A lone cysteine marks this site on a putative restriction endonuclease domain-containing protein from Cyanophyceae. It sits where a loop runs into a β-strand, beside a hydrophobic surface shared with a neighbouring helix. All structures and binding outcomes here are computed, and none comes from an experiment.

Target sequence: MITTVERRYSLDEYRAIEEKAEGRNEYHDGEIVPMPGGSLNHSRIGSNIFAFLKFLLRDSKFEPINSDLRLWIPEYKRGLYPDVMVFDGEPQLNENRSDEVLNPTVIIELLSPSTADYDRKGKFRMYRSISSFCEYLLVEQDEIFI

Starting minibinder, 80 residues: DVDDLLAALLDALDDDDDDDVEFEFTIGGKRILTLDYWPKNSSLFEYMLELIAFIARYFADDDDDDDDDDDIDVSIKRER

Computed backbone of the complex, before any changes:
């Protein structure tokens, strides 16, 4: 059995790795955590929700953004990729970067069986540290049902 | 039915302003949507109702008709 090697990465090291990565990785206060790939159903549901929000909010101050944008949570030193974020007005960029945002008001996540039990309460607690945060929507998906 | 879902949600919001309220929406006993926090007096409120209706219809309008007996239910949990 090979003992795991715990290496801690600075935020700058993570950013460099993430820029070259083919998949997405979350950042957890020094730890780089691979994200699982999405299923066809995950992609369809996410795209439908996003398209609906884009149309629904088109004349409002609210702006939906898909999962290509990294959420930075300073209190927990976490970099995450929620499936959809909604912003009240202009997104605030972290450190004048183009790829990290600070201030979603709504976070929407599509849950798989592997993530539903593990992240729900922890993610909610982290999101509540964001002063703009008002609402967390969890949409269940099932590999067979959806 | 989606209209019944929205009515139950609106009724629950009249009774509770607490940010710790969690709403769970189920079809056939299976959870499909969980909502934490609800911005009752924000301009976002009506948009979020429409989003919830959209999501509920998405799951209720599955092409498999064999499960038409499964009704959409709303449960409310405090202190989340």
């Amino acid at each position: 059995m090979i003992t795991t090697v715990e290496r801690r990465y600075s935020l700058d090291e993570y950013r460099a790795i993430e820029e070259k990565a083919e998949g997405r990785n979350e950042y957890h206060d020094g730890e780089i955590v691979p994200m699982p790939g999405g299923s066809l159903n995950h992609s369809r549901i996410g795209s439908n929700i996003f398209a609906f929000l884009k149309f629904l909010l088109r004349d409002s101050k609210f702006e939906p953004i898909n999962s290509d944008l990294r959420l930075w949570i300073p209190e927990y030193k976490r970099g995450l990729y929620p499936d959809v974020m909604v912003f009240d007005g202009e997104p605030q960029l972290n450190e004048n970067r183009s790829d990290e945002v600070l201030n979603p008001t709504v976070i929407i996540e599509l849950l798989s069986p592997s993530t539903a039990d593990y992240d729900r309460k922890g993610k909610f607690r982290m999101y509540r540290s964001i002063s703009s945060f008002c609402e967390y929507l969890l949409v269940e998906q099932d590999e067979i049902f959806i | 039915d989606v209209d019944d879902l929205l009515a139950a949600l609106l009724d629950a919001l009249d009774d509770d302003d607490d940010d710790d309220v969690e709403f769970e929406f189920t079809i056939g006993g299976k959870r499909i949507l969980t909502l934490d926090y609800w911005p009752k007096n924000s301009s976002l409120f009506e948009y979020m109702l429409e989003l919830i209706a959209f999501i509920a219809r998405y799951f209720a309008d599955d092409d498999d008709d064999d499960d038409d007996d499964d009704d959409i239910d709303v449960s409310i949990k405090r202190e989340r």

The binder pairs its second strand with the target's Tyr136 to Glu140 and lays its second helix across the target's Ile49, Phe52, Leu53 and Leu56. Each step modifies the reference, meaning the best design so far, which is initially this starting sequence.

## Step 1: L33A

Binder Leu33, on the second strand, rests against target Leu137. The alanine variant ranks higher and becomes the reference. Ala33 only grazes the target's Leu137 to Glu140, while contacts shift elsewhere: binder Asp20 reaches target Phe124, and binder Glu22 gains a salt bridge to target Lys121. Less bulk may let the binder's sheet settle more comfortably.

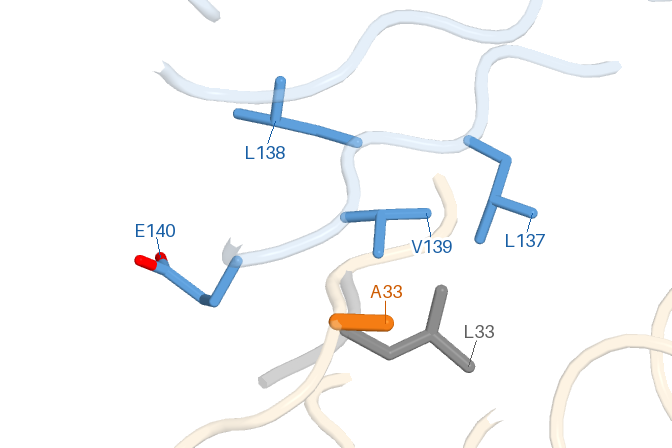
L33A beside target Leu137 to Glu140, with the old side chain gray, the new one orange and target residues blue. The close-ups each come from a single predicted structure, whose polar contacts are dashed; the text counts only contacts that most of the models share.

## Step 2: K30R

Earlier in that strand, binder Lys30 forms a salt bridge with target Glu143. Arginine is predicted to be severely damaging, and no reliable binding pose emerges. Since the charge is conserved, the larger guanidinium group may be the difficulty.

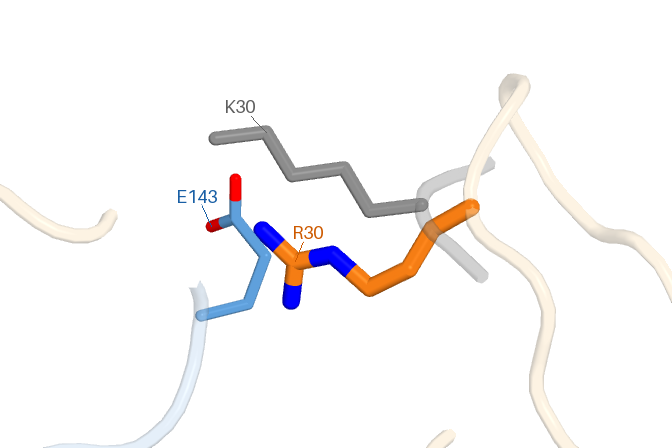
K30R near target Glu143, with the variant superimposed on the reference pose.

## Step 3: R31E/I32T

Both binder residues engage target Glu140, Arg31 through a salt bridge and Ile32 through a backbone hydrogen bond. The pair ranks far lower and cannot be placed with confidence. Repulsion between glutamates is plausible, as is lost hydrophobic packing at position 32, but their effects cannot be separated.

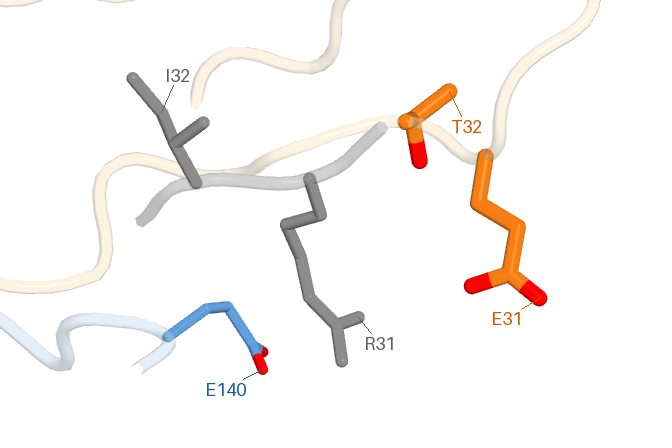
R31E/I32T overlaid on the reference pose, next to target Glu140.

## Step 4: F54V

On the binder's second helix, Phe54 lies against target Asn48 and Phe52. Valine is expected to reduce affinity. It retains only the Phe52 contact, and binder Met48 loses target Val106. A short, β-branched residue probably covers this surface less well and is less suited to a helix.

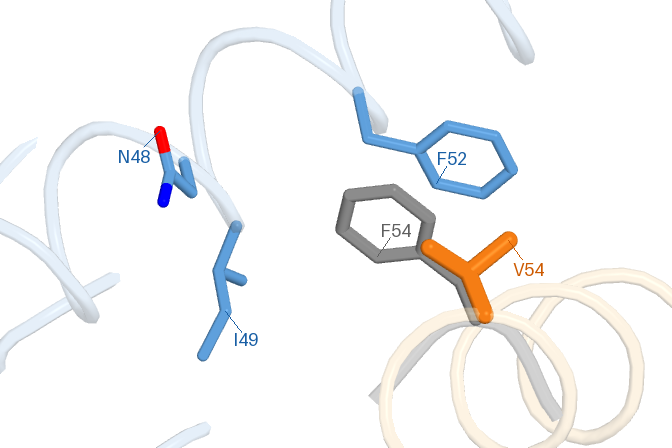
F54V with target Asn48, Ile49 and Phe52.

## Step 5: L35I

Binder Leu35 meets target Leu137 from the pairing strand. Isoleucine is predicted to be tolerated, without a gain that would replace the reference. It touches target Glu135 as well as Leu137, although binder Ile52 loses its contact with the latter. The two isomers seem to fill the space comparably.

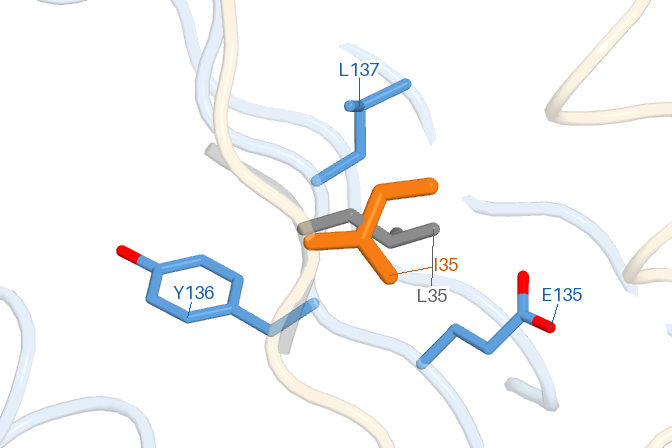
L35I alongside target Glu135, Tyr136 and Leu137.

## Step 6: L51F/I55L

In the binder helix, Leu51 nestles among target Ile49, Phe52, Leu53 and Leu137, while Ile55 contacts target Ile49 and Val139. Together the changes rank lower, and the pose is uncertain. Phenylalanine may crowd an already enclosed position, though the altered branching at 55 could also contribute.

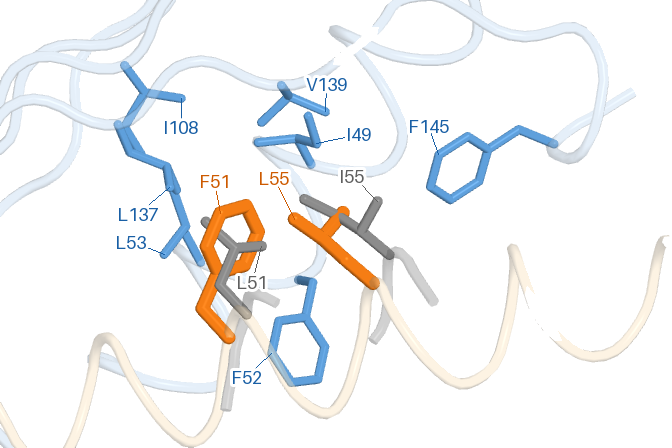
L51F/I55L among target residues including Ile49, Phe52, Leu53, Leu137 and Val139.

## Step 7: P39Y/M48L

Binder Pro39, in the loop after the pairing strand, has no consistent partner, whereas the helical Met48 touches target Val106. The ranking hardly moves, so the reference stays. Tyr39 finds no lasting contact either, and Leu48 reaches target Val106 and Glu135. Binder Phe45 meanwhile lets go of Glu135, so gains and losses may cancel.

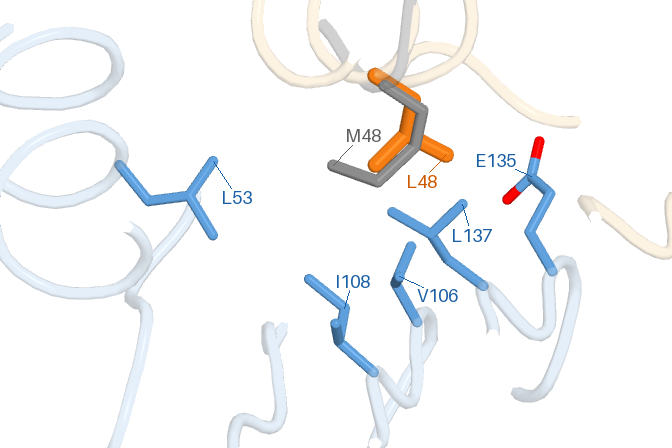
M48L with target Leu53, Val106, Ile108, Glu135 and Leu137.

## Step 8: I32L

Binder Ile32 pairs with target Glu140 through the main chain. Leucine is expected to reduce affinity sharply, and yields no dependable pose. A backbone bond alone does not explain this sensitivity; perhaps isoleucine's β-branching helps keep the strand in shape.

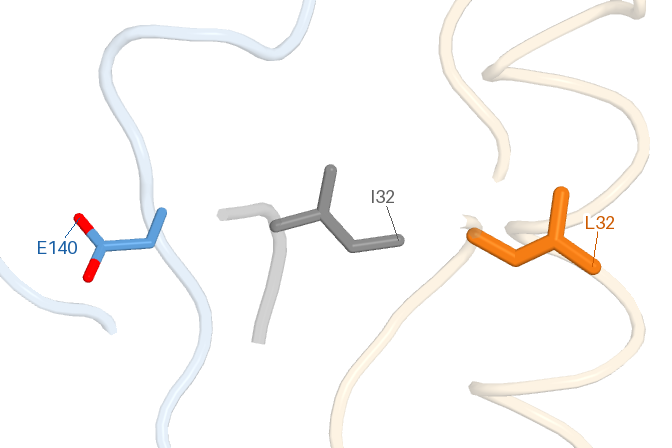
I32L placed on the reference pose beside target Glu140.

## Step 9: P39R

The binder's loop residue Pro39 still lacks a stable target contact. With arginine there, the design ranks much lower and its placement is unresolved. Proline restricts the backbone, so removing it may loosen the loop in this sequence context, although its loss is tolerated in step 7.

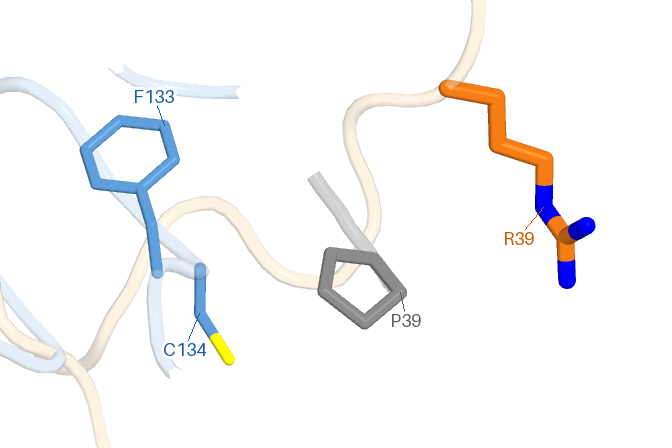
P39R superimposed on the reference pose near target Phe133 and Cys134.

## Step 10: T34F

Midway along the pairing strand, binder Thr34 shares a backbone hydrogen bond with target Leu138. The change is predicted to be highly damaging, leaving no trustworthy complex to inspect. A phenyl ring may be too large to let the strands meet.

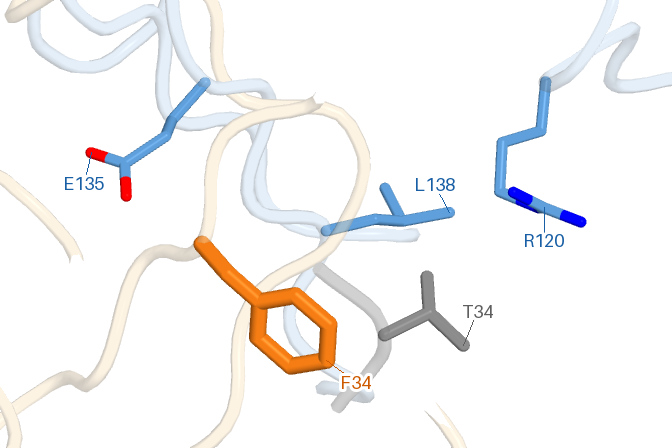
T34F overlaid on the reference pose with target Arg120, Glu135 and Leu138.

## Step 11: R31K/I32L

Binder Arg31 and Ile32 hold target Glu140 by its side chain and backbone, respectively. This combination ranks far lower, again without a convincing pose. Lysine preserves the charge, and I32L alone produces a similar drop, so the result says little about lysine itself.

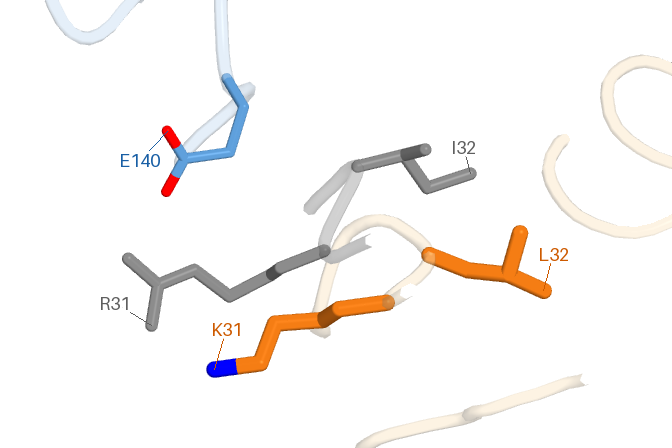
R31K/I32L mapped onto the reference pose at target Glu140.

## Step 12: W38H

At the start of the binder loop, Trp38 leans on target Arg128 and makes a backbone hydrogen bond with target Cys134. Histidine is predicted to be advantageous and joins L33A in the reference. It keeps that bond and also packs against the cysteine. The smaller, more polar ring may fit this corner better, despite some lost packing at binder Leu44 and Phe45.

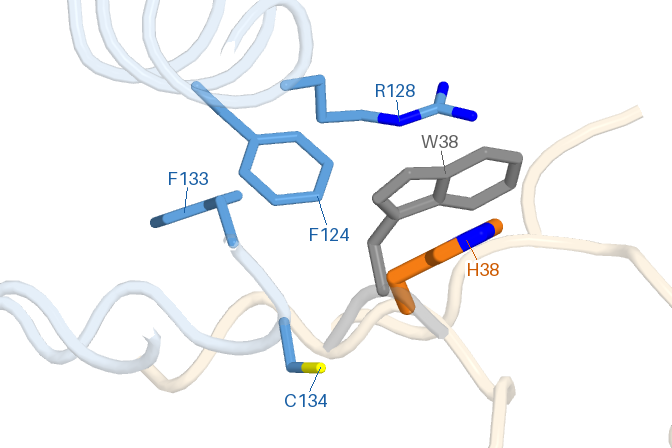
W38H with target Phe124, Arg128, Phe133 and Cys134.

## Step 13: P39R/L44I

Binder Pro39 remains without a steady partner, and Leu44, early in the second helix, sits on target Phe62 and Val106. The double change is expected to enhance affinity greatly, and both substitutions are carried forward.

Arg39 hydrogen-bonds to the backbone of target Ser131 and Phe133, and meets Cys134 through both packing and a main-chain bond. Ile44 keeps the leucine's partners, while binder His38 trades its packing on target Cys134 for Phe124. Arginine is well suited to donating hydrogen bonds to a loop's exposed carbonyls, which offers a plausible explanation. Yet P39R alone ranks much lower in step 9, so any benefit presumably depends on His38, Ile44 or both. Neither change can take sole credit.

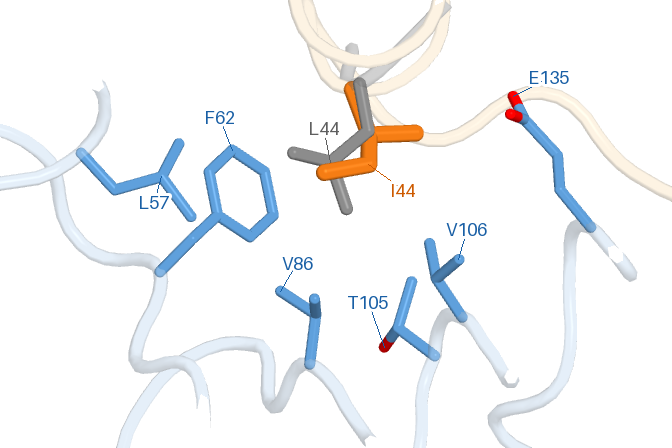
L44I amid target Leu57, Phe62, Val86, Thr105, Val106 and Glu135.

## Step 14: Y58Q

Late in the binder helix, Tyr58 hydrogen-bonds to target Asn48 and packs against it and Ile146. Glutamine ranks about level and is not adopted. It merely brushes target Ile144 to Ile146, while binder Phe59 picks up target Glu143. The tyrosine's contacts appear dispensable or readily compensated.

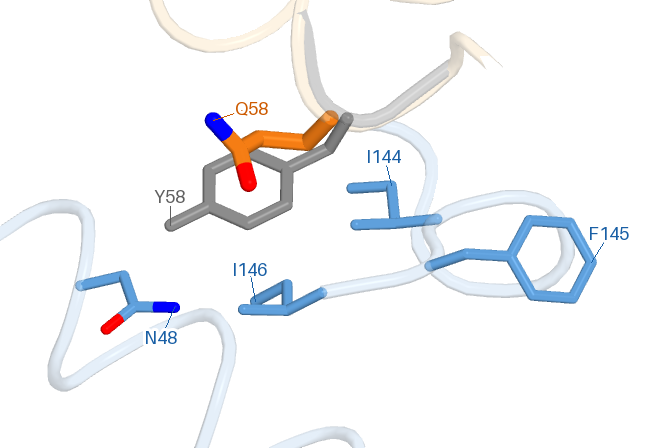
Y58Q near target Asn48, Ile144, Phe145 and Ile146.

## Step 15: A33F

Binder Ala33 makes only glancing contact with target Leu137 to Glu140. Phenylalanine here is predicted to be damaging. The ring does pack against target Leu137 and Val139, but binder Asn41 loses its hydrogen bond to target Asp88, and binder Leu35 and Phe45 leave target Glu135. Taken with step 1, this suggests that bulk here buys local contact at the expense of the wider fit.

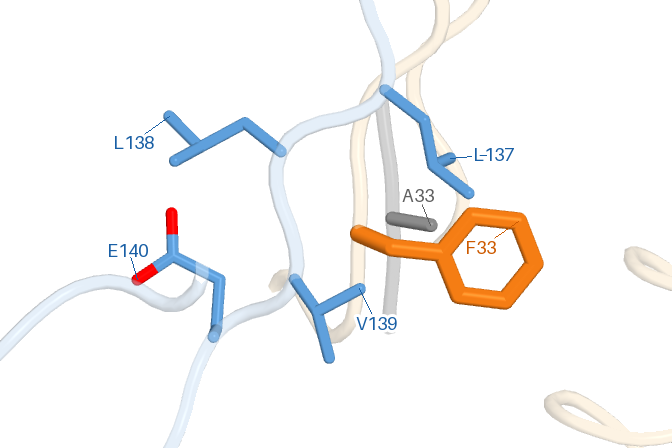
A33F against target Leu137 to Glu140.

## Step 16: E50Q

Glu50, on the binder helix, lies against target Leu56. Predicted affinity is essentially unchanged with glutamine, and the reference stands. The leucine contact persists, and binder Ser42 gains a hydrogen bond to target Lys61. The packing probably relies on the side chain's methylenes, with charge mattering little.

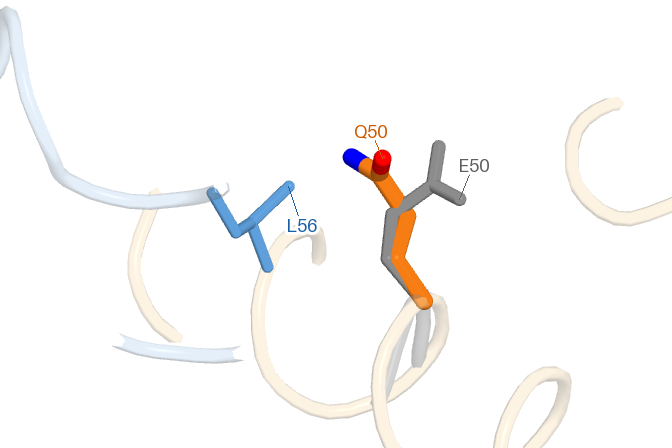
E50Q beside target Leu56.

## Step 17: F59Y

Binder Phe59, at the far end of the helix, skims target Glu140 and Phe145. Tyrosine is predicted to be tolerated, but does not displace the reference. It settles on target Glu143 and Ile144 as binder Ile55 loses target Ile49, possibly an even exchange.

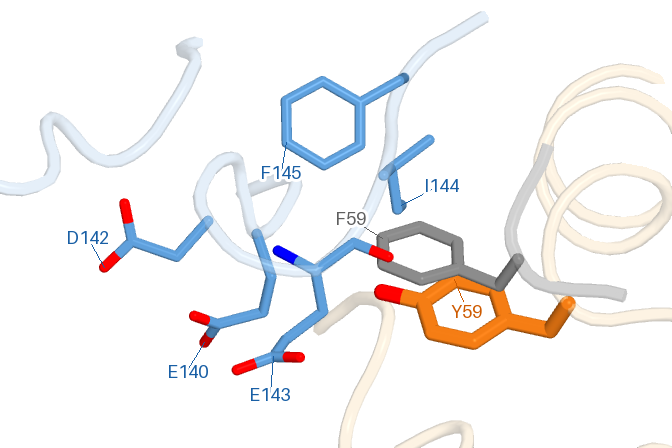
F59Y with target Glu140 and Asp142 to Phe145.

## Step 18: K40Y

In the binder loop, Lys40 scarcely reaches target Cys134. The tyrosine variant ranks far lower. Tyr40 has no persistent target contact, and its neighbour Asn41 loses both the hydrogen bond to target Asp88 and its packing on Cys134. The effect is likely indirect, through the loop's shape or charge.

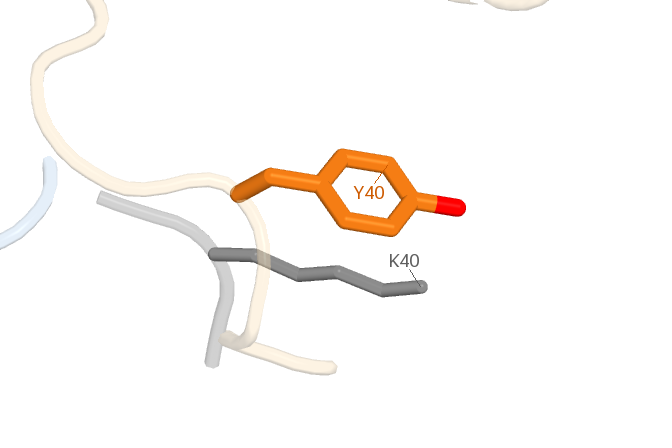
K40Y, with no target residue near enough to be drawn.

## Step 19: L35F

On the pairing strand, binder Leu35 now contacts target Glu135 and Leu137. Reduced affinity is expected with phenylalanine. Both partners remain, but binder Asn41 loses target Asp88 and Cys134, and binder Tyr58 no longer packs against target Asn48. Since isoleucine is tolerated here, the larger ring may be nudging the binder out of position.

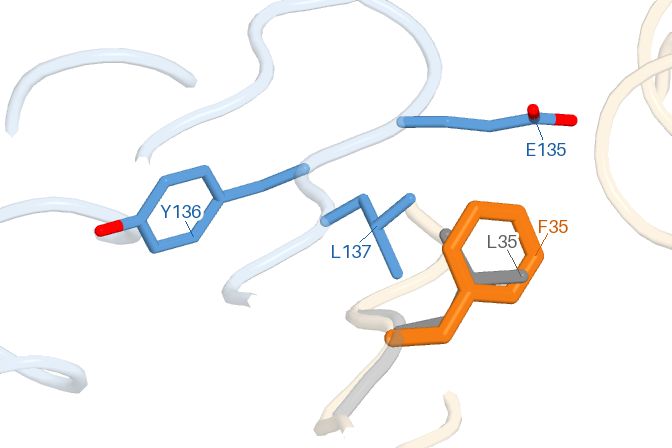
L35F next to target Glu135, Tyr136 and Leu137.

## What the target wants

The best design overall is the reference from step 13, L33A/W38H/P39R/L44I. It ranks far higher than the start, and its interface is predicted with confidence.

Final sequence: DVDDLLAALLDALDDDDDDDVEFEFTIGGKRIATLDYHRKNSSIFEYMLELIAFIARYFADDDDDDDDDDDIDVSIKRER

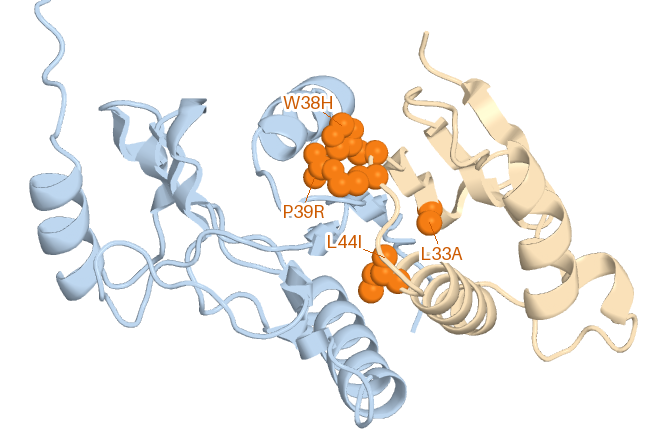
The final complex, with the target pale blue, the binder pale orange and the L33A/W38H/P39R/L44I side chains as orange spheres.

The predictions favor a binder that extends the target's sheet, with binder Ile32, Thr34 and Asp36 bonding to the backbone of target Glu140, Leu138 and Tyr136. Complementary charges flank this pairing: binder Arg31 meets target Glu140, and binder Asp20, Glu22 and Asp36 meet target Arg128 or Arg120. Along the binder strand, the preference is for lysine at 30, isoleucine at 32, a small residue at 33 and an aliphatic one at 35. Phenylalanine at 33, 34 or 35 is best avoided, and even the conservative K30R and I32L are strongly disfavored.

Around target Cys134, the favored binder loop combines His38 and Arg39, accompanied by Ile44 in the helix. These are best kept together, along with Lys40, which may help position Asn41 against target Asp88.

The binder helix covers the hydrophobic surface with Ile44, Tyr47, Met48, Leu51, Phe54 and Ile55. Here the predictions favor retaining the aromatic ring at 54 and the aliphatic pair at 51 and 55, while the more peripheral positions 50, 58 and 59 accept the substitutions tried.